Q: What is the target?

A: It is a Nocardia protein containing a resolvase/invertase-type recombinase catalytic domain, and the sequence used may be just one domain. The binder is a nanobody.

Q: Here is the target sequence: MRFRPTAIGYLRSDISGLRQAWDESQIRGLASRRGFDFAKMIVLDGRTGKPPLAALKSTITRISASAVFVPSTAHFDGDTVPPALLNVVAVITIDPDNTYPRSDADPRR

And here is the starting nanobody: QLQLVESGGGLVQAGGSMRLSCAASRNIFLAVMGWHRQAPGKQRELVAKIEGTNEDYADSVKGRFTISRDNTKNTVYLQMNSLKVEDTAVYYCAATTATTFETYWGQGTQVTVSS

Backbone model:
Amino acid sequence: MRFRPTAIGYLRSDISGLRQAWDESQIRGLASRRGFDFAKMIVLDGRTGKPPLAALKSTITRISASAVFVPSTAHFDGDTVPPALLNVVAVITIDPDNTYPRSDADPRR
Amino acid sequence: QLQLVESGGGLVQAGGSMRLSCAASRNIFLAVMGWHRQAPGKQRELVAKIEGTNEDYADSVKGRFTISRDNTKNTVYLQMNSLKVEDTAVYYCAATTATTFETYWGQGTQVTVSS
């Protein structure tokens, strides 16, 4: 048992393409360097039409994850971290290495 | 800056129960909260943690200790049942925030279990 926040990884396979294995490795590496326990990698094909936010929120809730690691914002529709995701988790990108904090002033109340 | 203040410690007989409280100066809804303890001459050890709804416990306290959180009061509790002399320690509350992932510590509360 370790006193570390829990992380999951997320990427779209249609965005990563041939770099997917590299992207997954970079996600795991950054999560480890930032002191997270890495629980699960979520890989979705954005061409399936399934809403990726619903799958992410479901996994975040089930695991009680504190952060989602992604290769870049290109893995979200509109190249933007969804505000609805930030209501439930922090998002950390690999390249550039940016942290989008959870909406602490706003997480419910 | 998050401040944590523990309370509820004291003297209790073996087999007894005690509840520790940890009051936070800010919303802890998102934080990973934990209880650690340090017995004289020993290293500080994690005994219970809560992240979201996930609770985890050290083997030495499983079935006897329960961590819980009341987000409306910004307070975390440690219910300790079936106390043993080996549970004697200073108990510390800790929090790792979801915004900066920094860890904050309380000053501790003494728990003494007498036979």

Where do they meet?

A: With each chain numbered sequentially, not by an antibody scheme, the site covers the target's N-terminal stretch from Met1 to Thr6, a patch including Phe36, Ser64, Ser66 and Ala90, and the charged tail from Pro101 onward. The nanobody meets it with all three CDRs and part of its framework. Every structure and outcome here reflects a computed view of the interface, not a laboratory measurement.

Q: What happens with Gly34Lys, in the nanobody's CDR1?

A: This mutant is expected to be a far weaker binder. Gly34 only grazes target Phe3, and with lysine the nanobody cannot be placed reliably. There is probably no room for a long, charged side chain beside that ring.

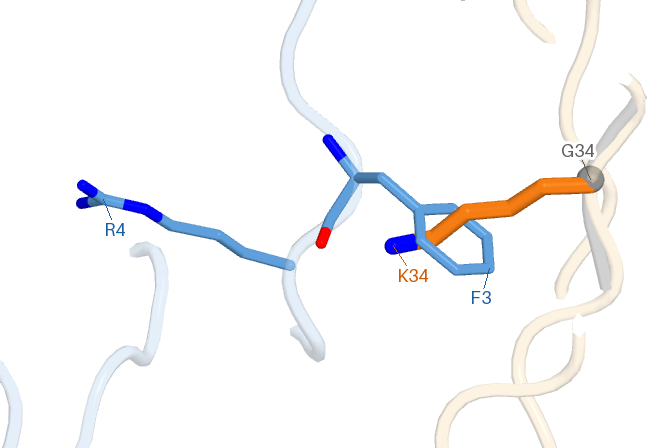
Gly34Lys is overlaid on the earlier pose near target Phe3 and Arg4, with the old side chain gray, the new one orange and target residues blue. Throughout, dashed lines are the polar contacts of just the one model drawn; the description keeps to bonds found in a majority of the models.

Q: And Thr99Arg, in CDR3?

A: The modelled interface improves. Threonine hardly reaches target Pro101, whereas the longer arginine rests against it. That seems to outweigh the loss of binder Lys49's contact with target Met1 and binder Asn54's hydrogen bond to the backbone of target Ile63. This mutant becomes the parent sequence, the design on which further substitutions are made and judged.

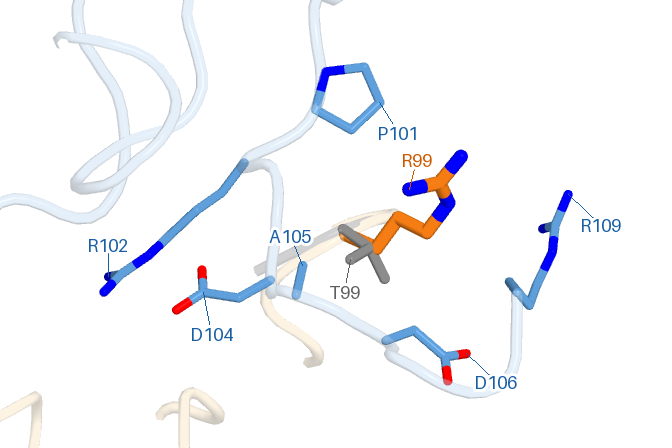
Thr99Arg is shown with target Pro101, Arg102 and Asp106.

Q: What does Phe29Tyr do in CDR1?

A: Predicted binding is essentially unchanged. Either ring just brushes target Asp104, and the added hydroxyl appears to gain nothing. The parent sequence keeps phenylalanine.

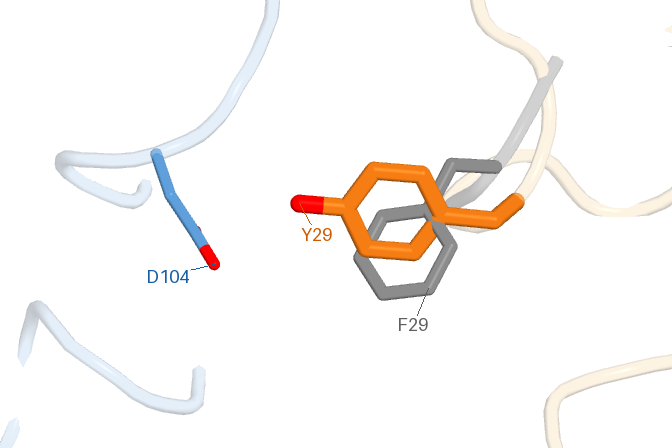
Phe29Tyr is shown beside target Asp104.

Q: How about Val32Gln, in the same loop?

A: It is computed to be strongly unfavorable. Valine sits against target Phe3 and Pro5, while the glutamine mutant has no dependable binding arrangement. A polar amide is presumably a poor partner for these nonpolar rings.

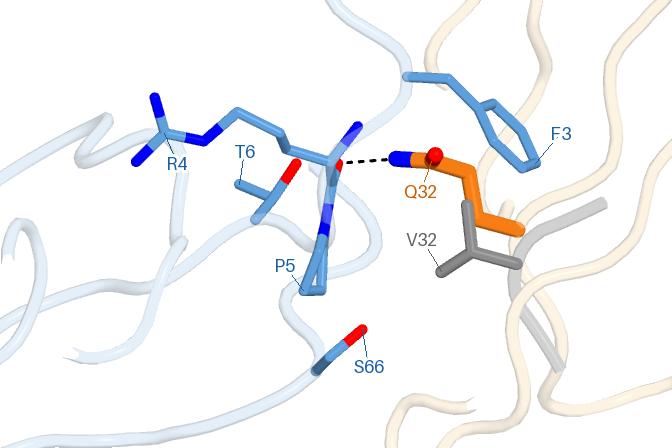
Val32Gln is shown with target Phe3, Arg4 and Pro5.

Q: What comes of Met33Phe+Asp56Ile+Ala94Tyr+Arg99Asp, spanning all three CDRs?

A: The modelled interface deteriorates sharply. In the parent sequence, Met33 skims target Phe3, while Asp56, Ala94 and Arg99 lie against target Met1, Phe3 and Pro101, respectively. The mutant yields no trustworthy complex. Tyrosine may crowd target Phe3, but no single substitution can be blamed.

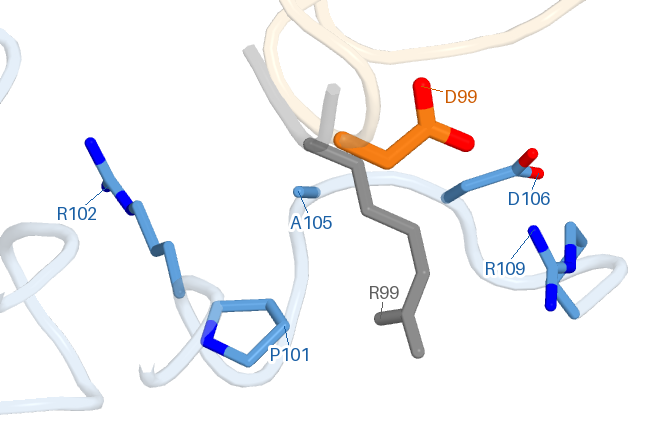
Arg99Asp is overlaid on the earlier pose near target Pro101, Arg102 and Asp106.

Q: And Arg26Asn, early in CDR1?

A: It is computed to be about neutral. Neither residue keeps a lasting contact with the target. A backbone hydrogen bond between binder Glu51 and target Ser64 disappears at no evident cost, and the parent sequence stays as it is.

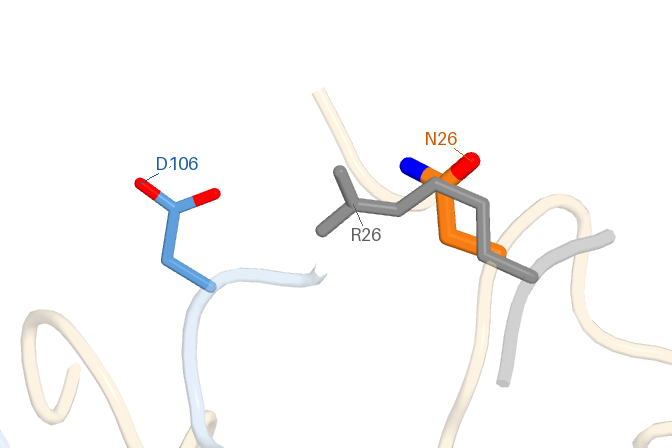
Arg26Asn is shown with target Asp106.

Q: How does Val32Tyr+Met33Gln+Glu51Thr+Gly52Leu fare, across CDR1 and CDR2?

A: It is predicted to weaken binding greatly. Binder Glu51 normally lies against target Pro5 and Thr6 and hydrogen-bonds to target Thr6, Ser64 and Ser66, while binder Val32 covers target Phe3 and Pro5. The other replaced residues make only glancing contact. The mutant cannot be docked with confidence, perhaps because polar and nonpolar contacts are disturbed together.

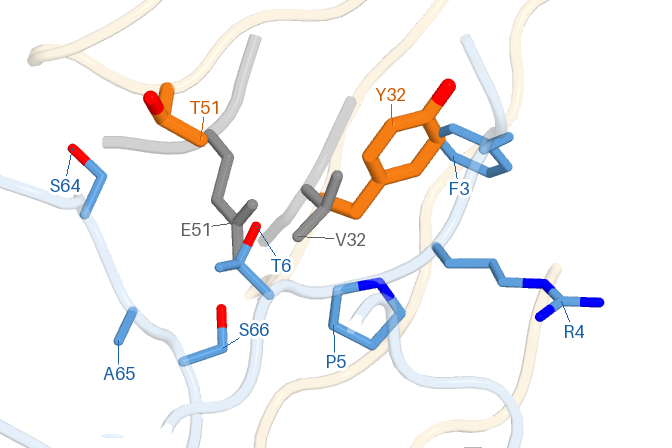
Glu51Thr and Val32Tyr are overlaid on the earlier pose near target Phe3, Pro5, Thr6 and Ser66.

Q: What about Glu51Arg alone?

A: A much weaker binder is expected, and its position on the target is uncertain. Glutamate can accept hydrogen bonds from the backbone of target Thr6 and the hydroxyls of target Thr6 and Ser66. Arginine, a longer, positive hydrogen-bond donor, probably cannot fill that role.

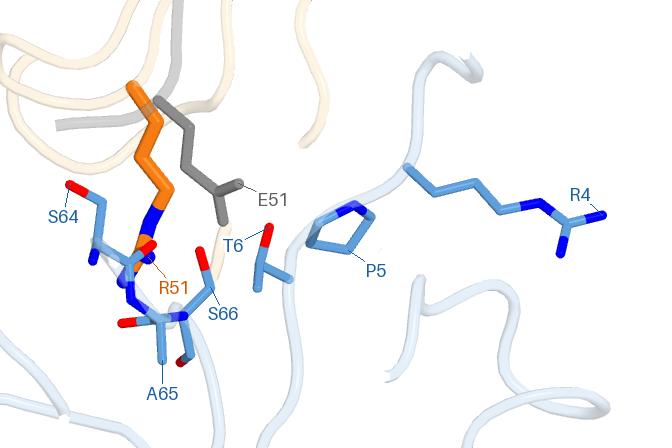
Glu51Arg is overlaid on the earlier pose near target Thr6, Ser64 and Ser66.

Q: What does Gly34Thr give?

A: It is predicted to diminish binding severely. Glycine's faint contact with target Phe3 gives way to an unsettled complex. Since threonine is neutral and much smaller than lysine, lack of space is a likelier shared explanation than charge.

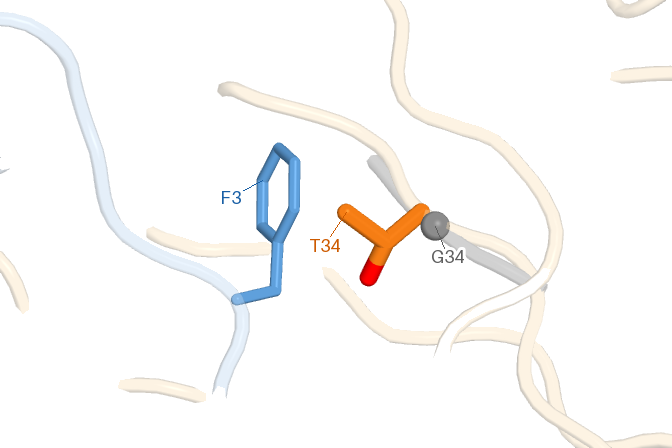
Gly34Thr is shown beside target Phe3.

Q: And Phe101Tyr, in CDR3?

A: The substitution is computed to be highly unfavorable. Phenylalanine nestles among target Pro5, Phe36, Ser66 and Ala90, but no reliable placement emerges with tyrosine. This largely nonpolar pocket may offer the extra hydroxyl neither room nor a well-placed partner.

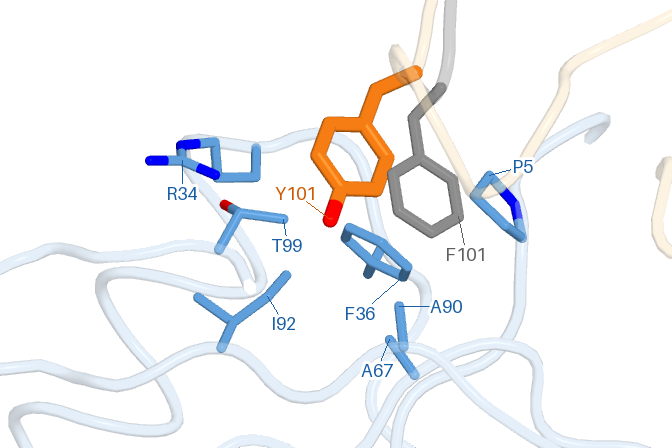
Phe101Tyr is shown among target Pro5, Phe36, Ala67 and Ala90.

Q: What happens with Ala98Phe, also in CDR3?

A: It is predicted to boost binding greatly. Alanine merely brushes target Ala105, whereas the ring lies against target Ser66 and Arg102, plausibly filling unused space. Binder Phe29 gains contact with target Arg102, binder Lys49 regains target Met1, and binder Thr53 hydrogen-bonds to target Ser64. In exchange, binder Leu30 leaves target Arg102 and binder Thr96 leaves target Pro5. Phe98 joins Arg99 in the parent sequence.

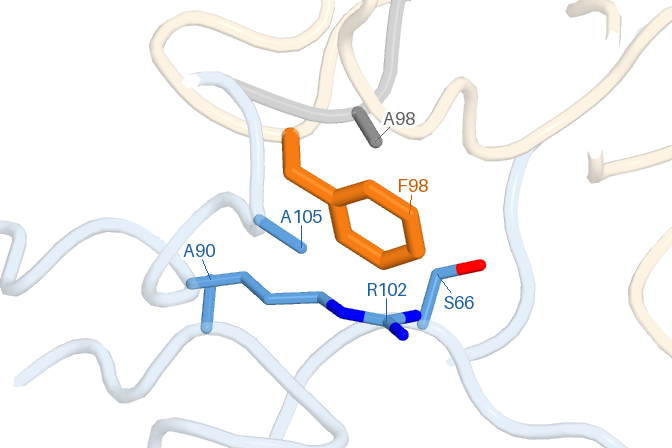
Ala98Phe is shown with target Ser66, Ala90, Arg102 and Ala105.

Q: How about Glu51His+Phe98Gln+Arg99Trp+Phe101Ile?

A: This mutant is expected to be a far weaker binder. It replaces the glutamate bonded to target Thr6 and Ser66, along with CDR3 side chains that meet target Arg102, Pro101 and the Phe36 pocket. No convincing complex remains, and the individual effects cannot be separated.

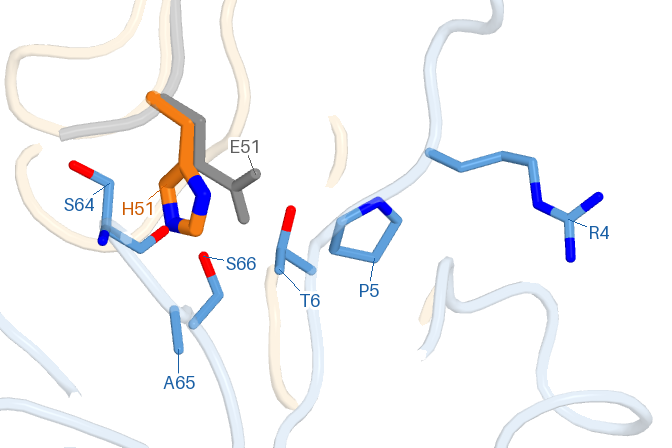
Glu51His is overlaid on the earlier pose near target Pro5, Thr6 and Ser66.

Q: What does Ala31Val do in CDR1?

A: The modelled interface deteriorates markedly. Alanine lightly touches target Ser66, and valine only grazes target Pro5 and Ser66. Elsewhere, binder Glu51 and Thr53 lose hydrogen bonds to target Ser64, and binder Thr96 loses target Phe3. With these neighbors, the branched side chain may nudge the loops out of position.

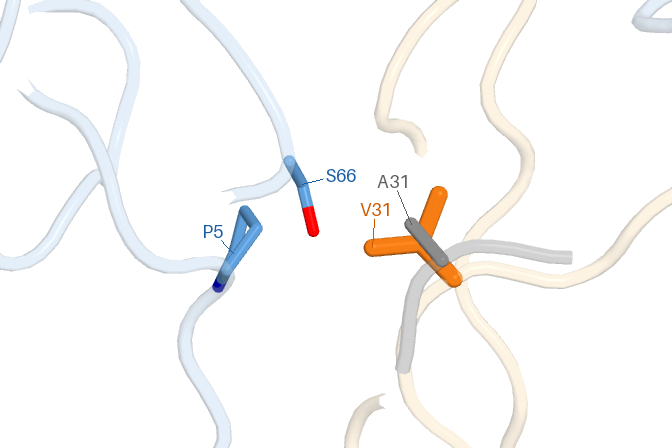
Ala31Val is shown with target Pro5 and Ser66.

Q: And Phe29Arg+Val32Leu+Asp56Asn+Phe98Ala?

A: Predicted binding stays about level, so the parent sequence is retained. Binder Arg29 trades ring contacts with the target's tail for a salt bridge to target Asp104, but sits near the like charge of target Arg102. Binder Leu32 adds target Arg4 to valine's contacts, binder Asn56 still meets target Met1, and binder Ala98 gives up target Ser66 and Arg102. Binder Thr53 also loses its hydrogen bonds to target Ser64. Gains and losses may cancel.

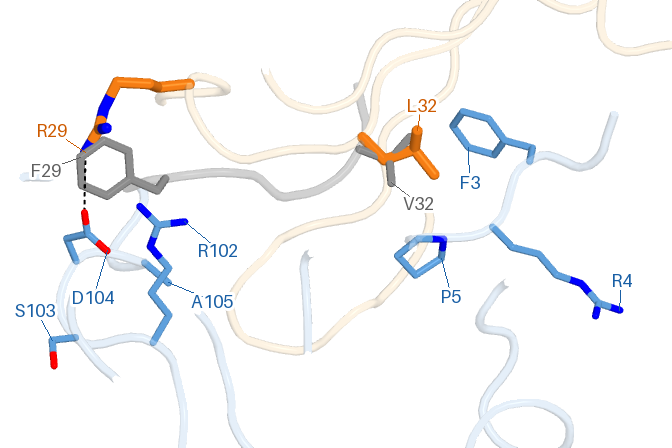
Val32Leu and Phe29Arg are shown with target Phe3, Arg4, Pro5, Arg102 and Asp104.

Q: What comes of Arg99Phe?

A: It is predicted to weaken binding drastically. Arginine leans on target Pro101, while phenylalanine leaves the nanobody without a well-defined placement. A rigid, nonpolar ring may suit the target's charged tail less well than either arginine or threonine.

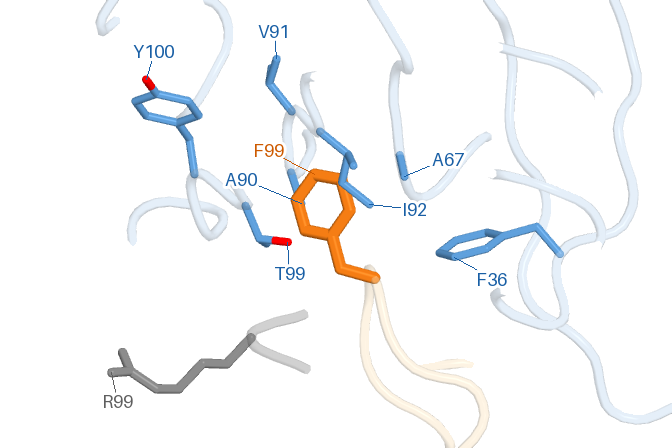
Arg99Phe is overlaid on the earlier pose, with target Phe36, Ala90, Ile92 and Tyr100 drawn.

Q: And Phe98His?

A: A weaker binder is expected. Histidine meets target Ser66 and Arg102 just as phenylalanine does, though binder Thr96 loses target Phe3. The contacts explain little here, but the smaller, more polar ring may fit less well.

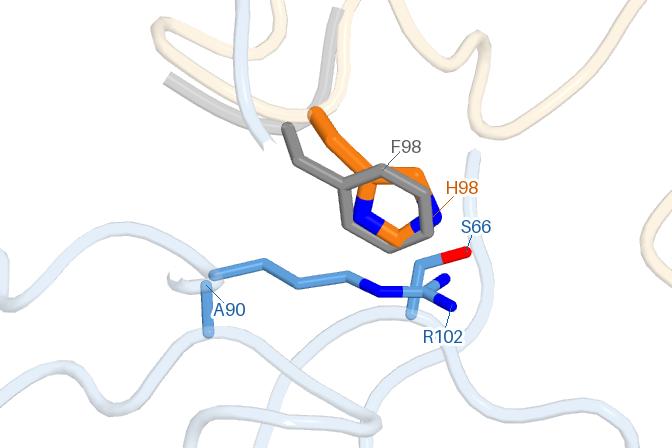
Phe98His is shown with target Ser66, Ala90 and Arg102.

Q: How does Gly34Arg+Gly52Ala+Tyr57His+Ala58Ser fare?

A: The combination is computed to be very unfavorable, with no dependable complex. The original residues touch the target only lightly: Gly34 at target Phe3, Gly52 at target Ser64, and the other CDR2 residues at target Met1. Arginine could be enough to explain it, given the other mutants at binder position 34, but its effect is not isolated.

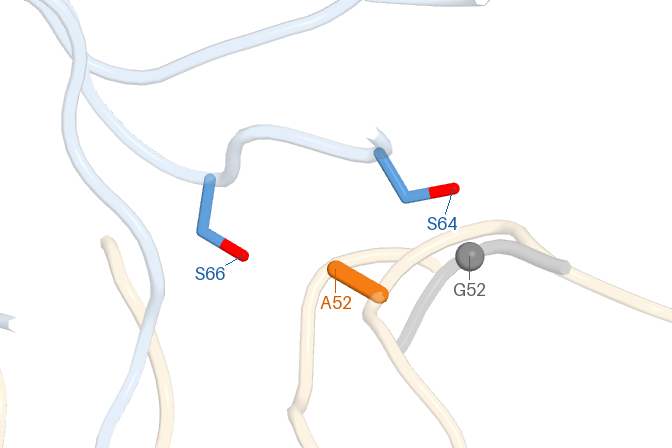
Gly52Ala is overlaid on the earlier pose near target Ser64 and Ser66.

Q: What about Leu30Phe+Ala31Val+Val32Leu+Phe98Ala?

A: It is predicted to strengthen binding, and becomes the parent sequence. Binder Val31 now presses against target Ser66, and binder Leu32 reaches target Arg4 as well as Phe3 and Pro5. Binder Ala98 gives up target Ser66 but meets target Arg102 and Ala105, while position 30 has no persistent contact before or after. Binder Arg99 gains a salt bridge to target Asp106, although binder Phe101 loses target Pro5 and Ala67, and binder Thr96 loses target Phe3.

Context evidently matters, since Ala31Val alone is computed to be very unfavorable. Binder positions 31 and 98 both border target Ser66, so removing the ring might make room for valine, but no mutant tests that pair alone.

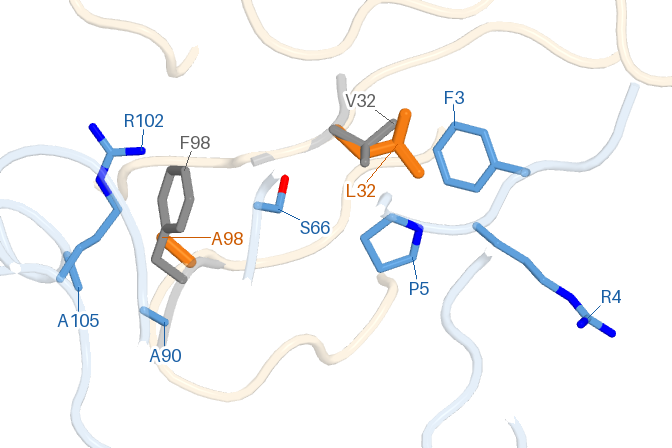
Val32Leu and Phe98Ala are shown with target Phe3, Arg4, Pro5, Ser66, Arg102 and Ala105.

Q: What does Glu51Ile do?

A: It is predicted to diminish binding sharply. Isoleucine rests against target Ser64, but its side chain cannot make glutamate's hydrogen bonds to target Thr6 and Ser66, the likely cause. Binder Phe29 and Val31 also lose contacts, and new ones from binder Phe30, Asn54 and Thr96 apparently do not compensate. Glutamate stays.

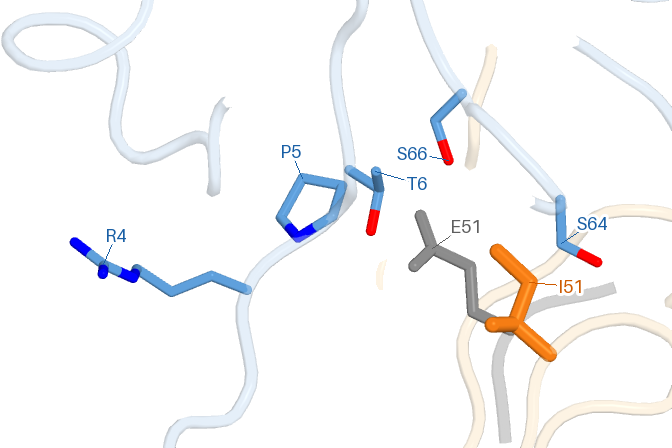
Glu51Ile is shown with target Pro5, Thr6, Ser64 and Ser66.

Q: Which design comes out best overall?

A: It is the one carrying Leu30Phe+Ala31Val+Val32Leu+Thr99Arg, with position 98 back at alanine. It is expected to be a far stronger binder than the start, and its interface is predicted with confidence.

Its sequence is: QLQLVESGGGLVQAGGSMRLSCAASRNIFFVLMGWHRQAPGKQRELVAKIEGTNEDYADSVKGRFTISRDNTKNTVYLQMNSLKVEDTAVYYCAATTARTFETYWGQGTQVTVSS

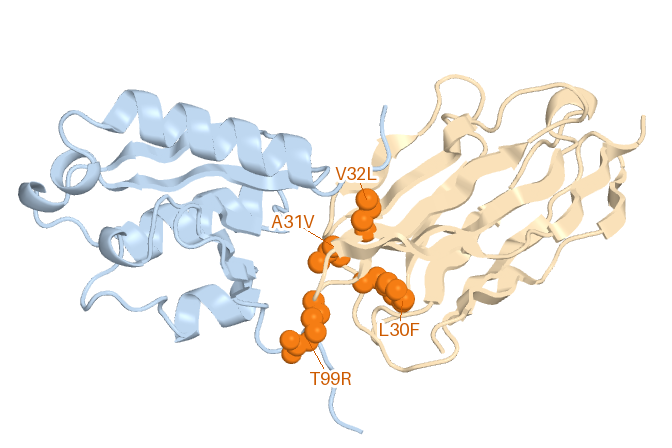
The final complex is shown with the target pale blue, the binder pale orange and the side chains that differ from the start as orange spheres.

Q: So what does this target want from a binder?

A: The predictions favor a close, largely nonpolar fit around target Phe3, supplied by binder Leu32, His36, Leu46, Lys49, Ala94 and Thr103, with glycine at position 34 apparently leaving room. They favor glutamate at binder position 51 for hydrogen bonds to target Thr6 and Ser66, and phenylalanine at binder position 101 against target Phe36 and Ala90.

Along the target's tail, they favor arginine at binder position 99, beside target Pro101 and Asp106. Binder position 98 depends on its neighbors: phenylalanine does best with the original CDR1, while alanine serves alongside Phe30, Val31 and Leu32. Binder positions 26 and 29 tolerate the changes tried.

In the binder, the predictions argue against added bulk at 34, glutamine at 32, replacing the glutamate at 51, phenylalanine at 99, tyrosine at 101, and valine at 31 without accompanying changes.